# A nanobody against a restriction endonuclease domain

The starting design is a 120-residue nanobody aimed at a restriction endonuclease domain-containing protein from Nitrospirota. Every structure and binding effect here is inferred by computation, not observed.

Target: MSTITREAGIQTLHDQVVSLVAQRWAKTVPSKVTINTDAERTRWAASDRSYPDVVGWSLSAGRNTIEWIAEVETEESLSEPDTQSRWREDAVLGVPFYLFVPKGHRETAQKLAAITGVTLNCVYEYFFLNATFQLS

Starting nanobody: EVQLVESGGGLVQAGGSLRLSCAASGFTVSNSLSTWYRQAPGKEREWVAAITTYDVTYYADSVKGRFTISRDNSKNTVYLQMNSLKPEDTAVYYCNVDKFRRGGPPESYWGQGTQVTVSS

Predicted complex (target, then binder):
Amino acid sequence: MSTITREAGIQTLHDQVVSLVAQRWAKTVPSKVTINTDAERTRWAASDRSYPDVVGWSLSAGRNTIEWIAEVETEESLSEPDTQSRWREDAVLGVPFYLFVPKGHRETAQKLAAITGVTLNCVYEYFFLNATFQLS
Amino acid sequence: EVQLVESGGGLVQAGGSLRLSCAASGFTVSNSLSTWYRQAPGKEREWVAAITTYDVTYYADSVKGRFTISRDNSKNTVYLQMNSLKPEDTAVYYCNVDKFRRGGPPESYWGQGTQVTVSS
């Protein structure tokens, strides 16, 4: 059972959704789940960049090993060129890679992943219904 | 009235060149993900070239180095320059424009397709 290890710092919509995704998945996966927001940031030496928004860690090998990763995008970030570069760097990790995009943006995200050569394990859409966070 | 119209297809010998045009009316091609797809008989539609909102370009491995996508905002047109054509490039070529907008999903537009036939 995984738990969120740190509350996010200054919240934006992106960081809010990162926290909600991590909370949801920490309840369902046998991994330690961490998030990377402005308040706490770690760097993965293999990529020379910050860790992805959400990271699932395995402790079964007696050390921290990344089992899966996730990135959260907004309407604004999905079209930004740095976003695709970040996806490609994340994909180098060679683990299951999940993407969370606003409702209605799954197809565009899948096109962007295909044209940039990034394999995504799944693309989820997020939205709020009656102020409650939803994934589909 | 909103249209996306391809032109420039035709019959060409292997090794030849064609330039496809994709002209938009009723919306602008700026701030879009614009993609050329192709579909050969008996095959699924596949992407071949894309240009993003910031003019970053991507190419399928099968066409890299031979095809060039571009966008001219002043003419509201997306182009595909196809050089060193091969018989396996024979297909109907489709232009797709996903127009980004604030507060909702991108609006997706498709052209009718233009036939490209490369003879050996």

Both chains are numbered sequentially, without antibody numbering. The nanobody's L33, W47, A50 and Y58 cover a helical patch formed by the target's K111, L112, I115 and T116. In CDR2, T53 and Y54 meet target residues 79 to 81. In CDR3, N96 and D98 engage the target's K111, while the rest of the loop reaches its E75, S79, G104, H105 and T108.

Each step edits the nanobody and is compared with the parent sequence, the best design so far.

## CDR2 and CDR3

What does Y54I do in CDR2?

Prediction: a large loss. The tyrosine rests against the target's E80 and P81, but with isoleucine no reliable binding arrangement emerges. A flat ring may cover this surface better than a short, branched chain.

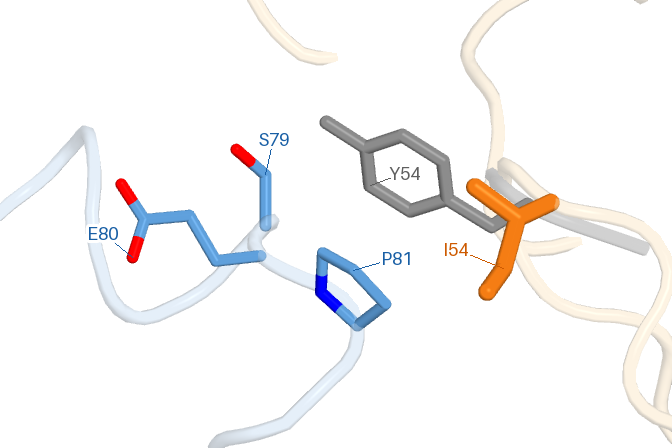
Y54I beside the target's S79, E80 and P81, with the old side chain gray, the new one orange and target residues blue. Each close-up shows one of several predicted models, with close polar atoms joined by dashes; the description keeps to bonds found in a majority of the models.

How does D98N fare in CDR3?

Prediction: it is strongly disfavored by the calculation. Aspartate forms a salt bridge with the target's K111, whereas the variant cannot be placed with confidence. Asparagine is similar in size but neutral, so the charge probably matters.

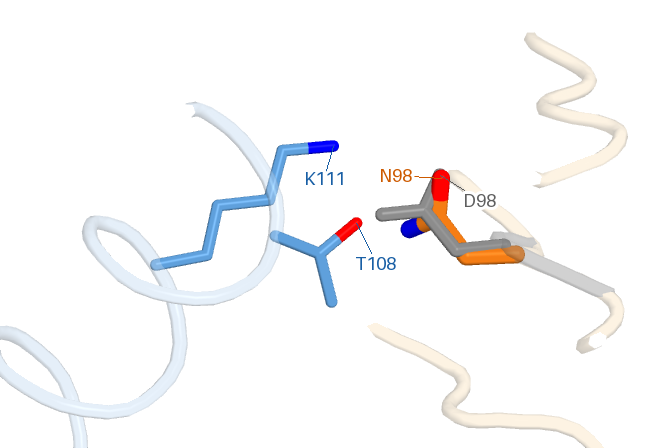
D98N, laid onto the parent's pose, near the target's T108 and K111.

What follows from T52Y in CDR2?

Prediction: computed binding goes up. Threonine has no consistent partner. Tyrosine hydrogen-bonds to the target's Q84 and the backbone of L78 and E80, and lies against S79, E80, P81, Q84 and L112. Its reach seems to fill unused space, outweighing the contact that neighboring Y54 loses with E80. T52Y joins the parent sequence.

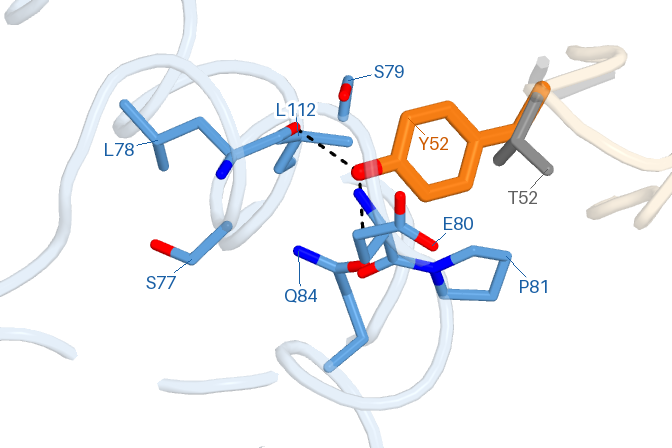
T52Y among the target's S77, L78, S79, E80, P81, Q84 and L112.

And G104V, in the nanobody's CDR3?

Prediction: the modelled interface deteriorates. The glycine backbone hydrogen-bonds to the target's E75. Valine only grazes E75 and H105, and the nanobody's P106 leaves the target's T108. The loop may need a backbone shape that glycine adopts more easily.

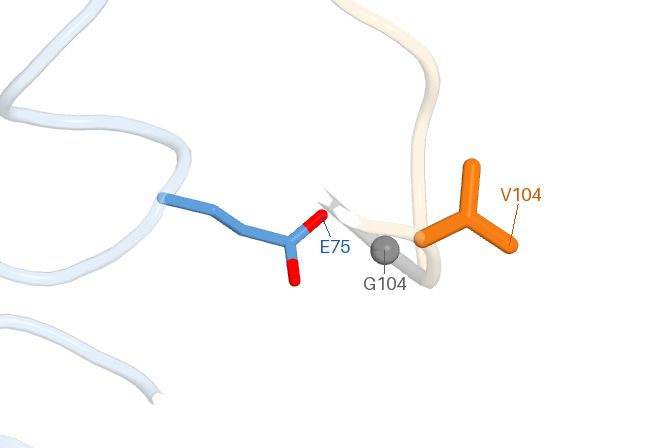
The nanobody edit G104V beside the target's E75.

What happens with Y52N?

Prediction: computed binding goes down sharply. Asparagine keeps the hydrogen bond to the target's Q84 but none of the ring's other contacts. The nanobody's V56 and Y58 also lose the target's P81 and T116, respectively, although L33 picks up K111. One hydrogen bond apparently cannot replace that broad fit.

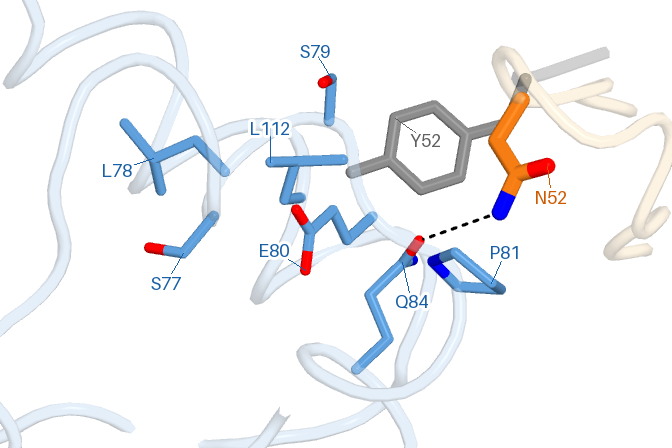
Y52N with the target's S77, L78, S79, E80, P81, Q84 and L112.

## CDR1 and the CDR3 loop

What is the effect of L33D in CDR1?

Prediction: it is expected to impair binding severely. Leucine now nestles against the target's L112 and I115, while aspartate leaves the complex without a dependable model. Burying a charge against hydrophobic side chains is the likely cost.

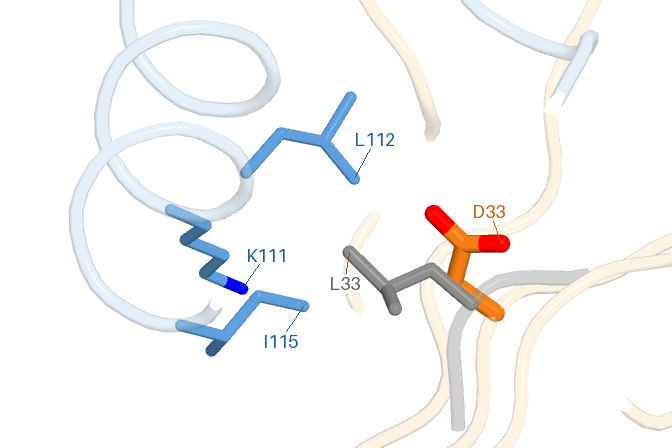
L33D, superimposed on the parent's pose, by the target's K111, L112 and I115.

Where does P106V in CDR3 lead?

Prediction: a gain. Valine keeps proline's contacts with the target's H105 and T108 and adds a backbone-to-backbone hydrogen bond with the target's G104. Proline lacks an amide hydrogen, so replacing it plausibly frees the backbone to donate this bond. The nanobody's D98 also gains a hydrogen bond to T108, and Y54 returns to E80. The parent sequence now carries T52Y+P106V.

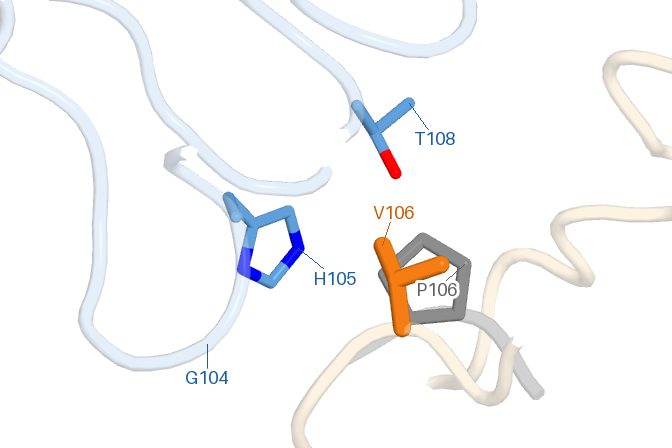
P106V next to the target's G104, H105 and T108.

## CDR2 around the target's P81

How does Y54N compare with this parent?

Prediction: it is disfavored by the calculation. Tyrosine here hydrogen-bonds to the target's E80 and lies against E80 and P81. Asparagine retains only P81, while the nanobody's T53 and V56 lose their packing on S79 and P81, respectively. Together with Y54I, this suggests that neither a smaller hydrophobic group nor a smaller polar one replaces the ring.

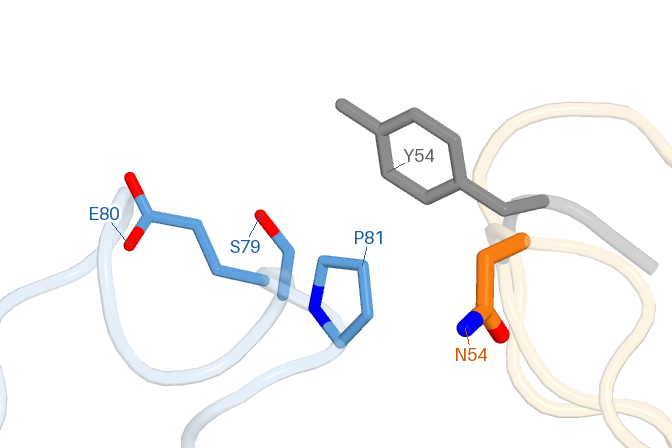
Y54N alongside the target's S79, E80 and P81.

What does Y52N do with P106V present?

Prediction: a loss, plain this time rather than large. Tyrosine spans the target's L78 to P81, plus Q84 and L112, but asparagine merely brushes Q84. The nanobody's V56 and Y58 again lose P81 and T116, consistent with a side chain too short for the gap.

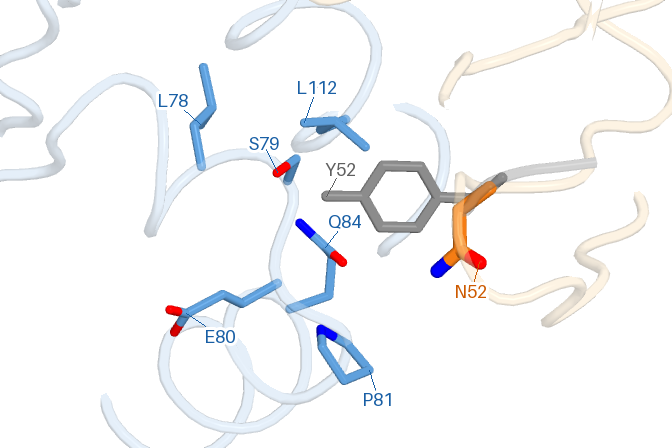
Y52N shown against the target's L78, S79, E80, P81, Q84 and L112.

What about Y52Q?

Prediction: computed binding is essentially unchanged. Glutamine is one carbon longer than asparagine, enough to touch the target's P81 and L112 while hydrogen-bonding to Q84. Tyrosine's bond to the L78 backbone goes, as does its packing on S79 and E80, and the nanobody's T53 packs on S79 no longer. Reach seems more important than aromaticity, but a tie leaves Y52 in the parent sequence.

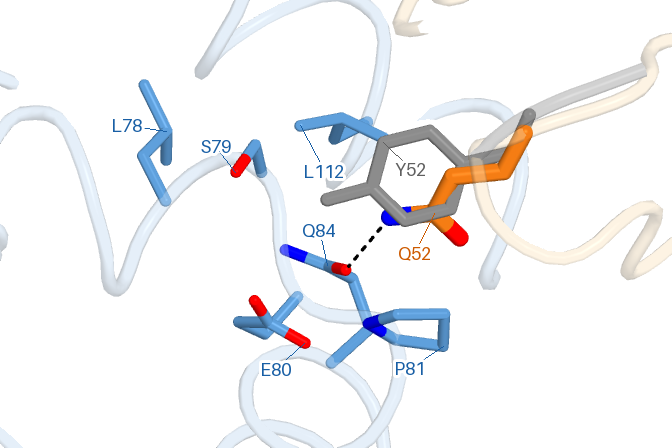
Y52Q amid the target's L78, S79, E80, P81, Q84 and L112.

How does the calculation treat Y52D?

Prediction: the modelled interface deteriorates. Of tyrosine's partners, aspartate only skims the target's Q84, and the nanobody's T53 and V56 lose packing on S79 and P81. Neutral asparagine also falls behind, so shortness may explain this without invoking charge.

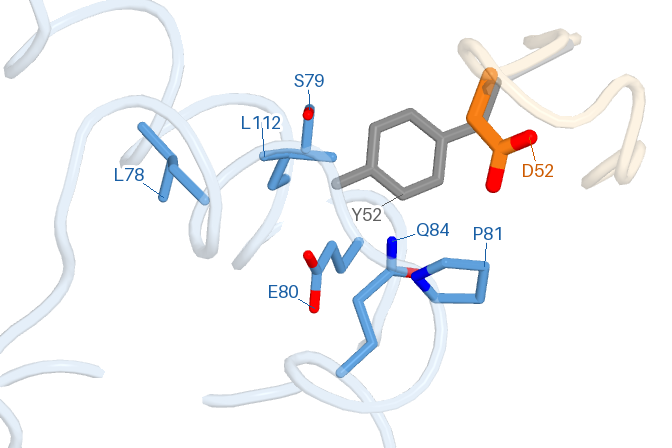
Y52D near the target's L78, S79, E80, P81, Q84 and L112.

## CDR1 at the rim

What comes of N31I?

Prediction: computed binding goes down. Asparagine makes only glancing contact with the target's S79, and isoleucine has no lasting partner. So small a difference does not explain the loss.

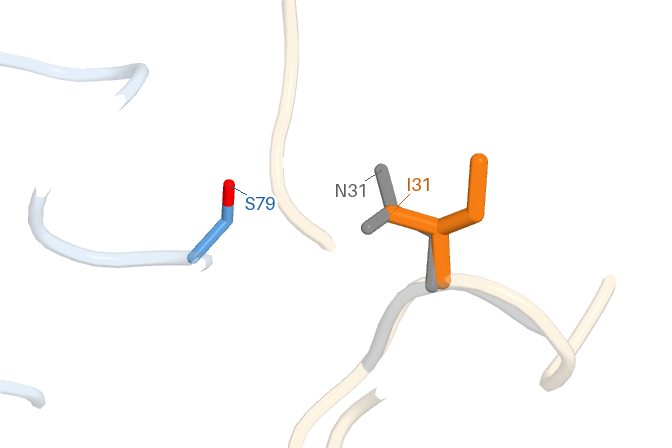
N31I close to the target's S79.

And N31H at the same position?

Prediction: no appreciable change. Histidine brushes the target's S79 much as asparagine does. This rim position may prefer a polar side chain, though the evidence is thin. The parent sequence keeps N31.

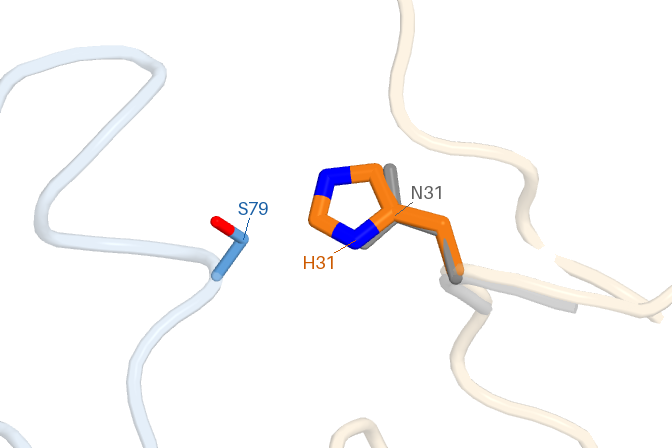
N31H beside the target's S79.

## Facing the target's K111 and L112

What does N96F do in CDR3?

Prediction: a large loss. Asparagine hydrogen-bonds to the target's K111, and with phenylalanine no convincing pose is found. The ring cannot accept that bond and may also crowd the lysine.

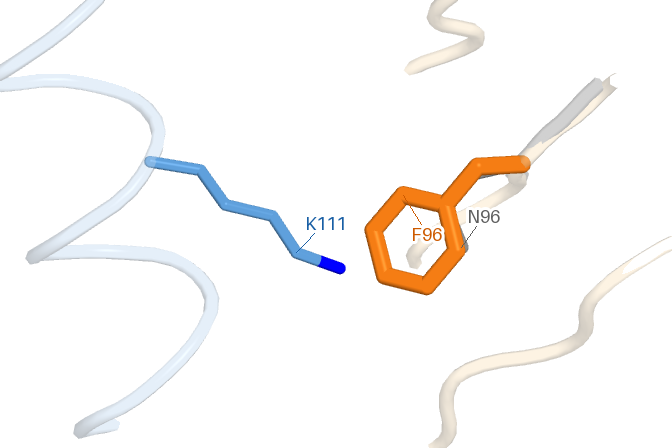
N96F, overlaid on the parent's pose, near the target's K111.

What results from Y52M in CDR2?

Prediction: computed binding holds about level. Methionine gives up tyrosine's hydrogen bonds but still lies against the target's S79, P81 and L112, while the nanobody's T53 loses its packing on S79. Glutamine and methionine differ in polarity yet both reach P81 and L112, which points to length as the shared requirement. Y52 stays.

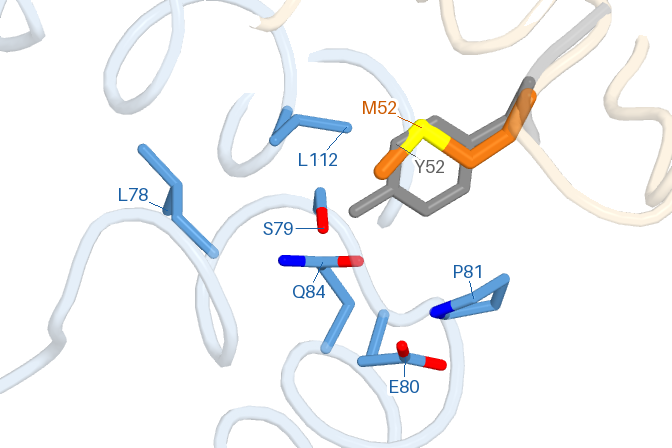
Y52M surrounded by the target's L78, S79, E80, P81, Q84 and L112.

## What this target wants

The best design is T52Y+P106V, a large predicted gain over the start, with a confidently modelled interface.

Final nanobody: EVQLVESGGGLVQAGGSLRLSCAASGFTVSNSLSTWYRQAPGKEREWVAAIYTYDVTYYADSVKGRFTISRDNSKNTVYLQMNSLKPEDTAVYYCNVDKFRRGGPVESYWGQGTQVTVSS

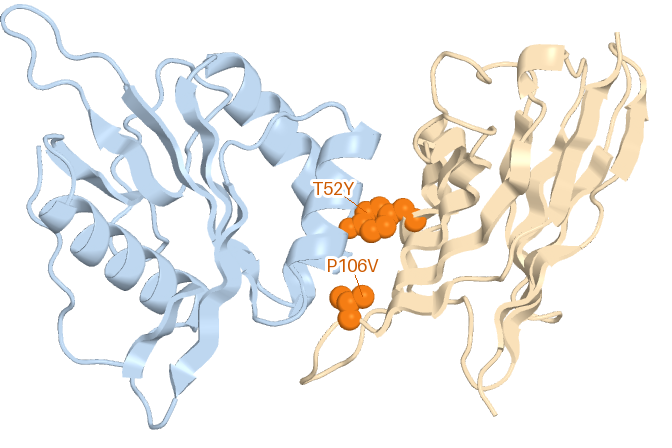
The final complex, with the target pale blue, the nanobody pale orange and the side chains changed from the start as orange spheres.

The predictions favor a hydrophobic side chain at nanobody position 33, against the target's L112 and I115. W47, A50 and Y58 also cover I115, though they are untested. The target's K111 is best met by a small hydrogen-bond acceptor at 96 and a negative charge at 98.

In CDR2, the calculation favors tyrosine at 54 and a side chain at 52 long enough to reach the target's P81 and L112: tyrosine, glutamine or methionine. In CDR3, it favors glycine at 104 and valine at 106, both bonding to the target through their backbones.

The choices it disfavors are short side chains at 52, smaller replacements for Y54, a charge at 33, a bulky ring at 96, a neutral amide at 98, valine at 104 and isoleucine at 31.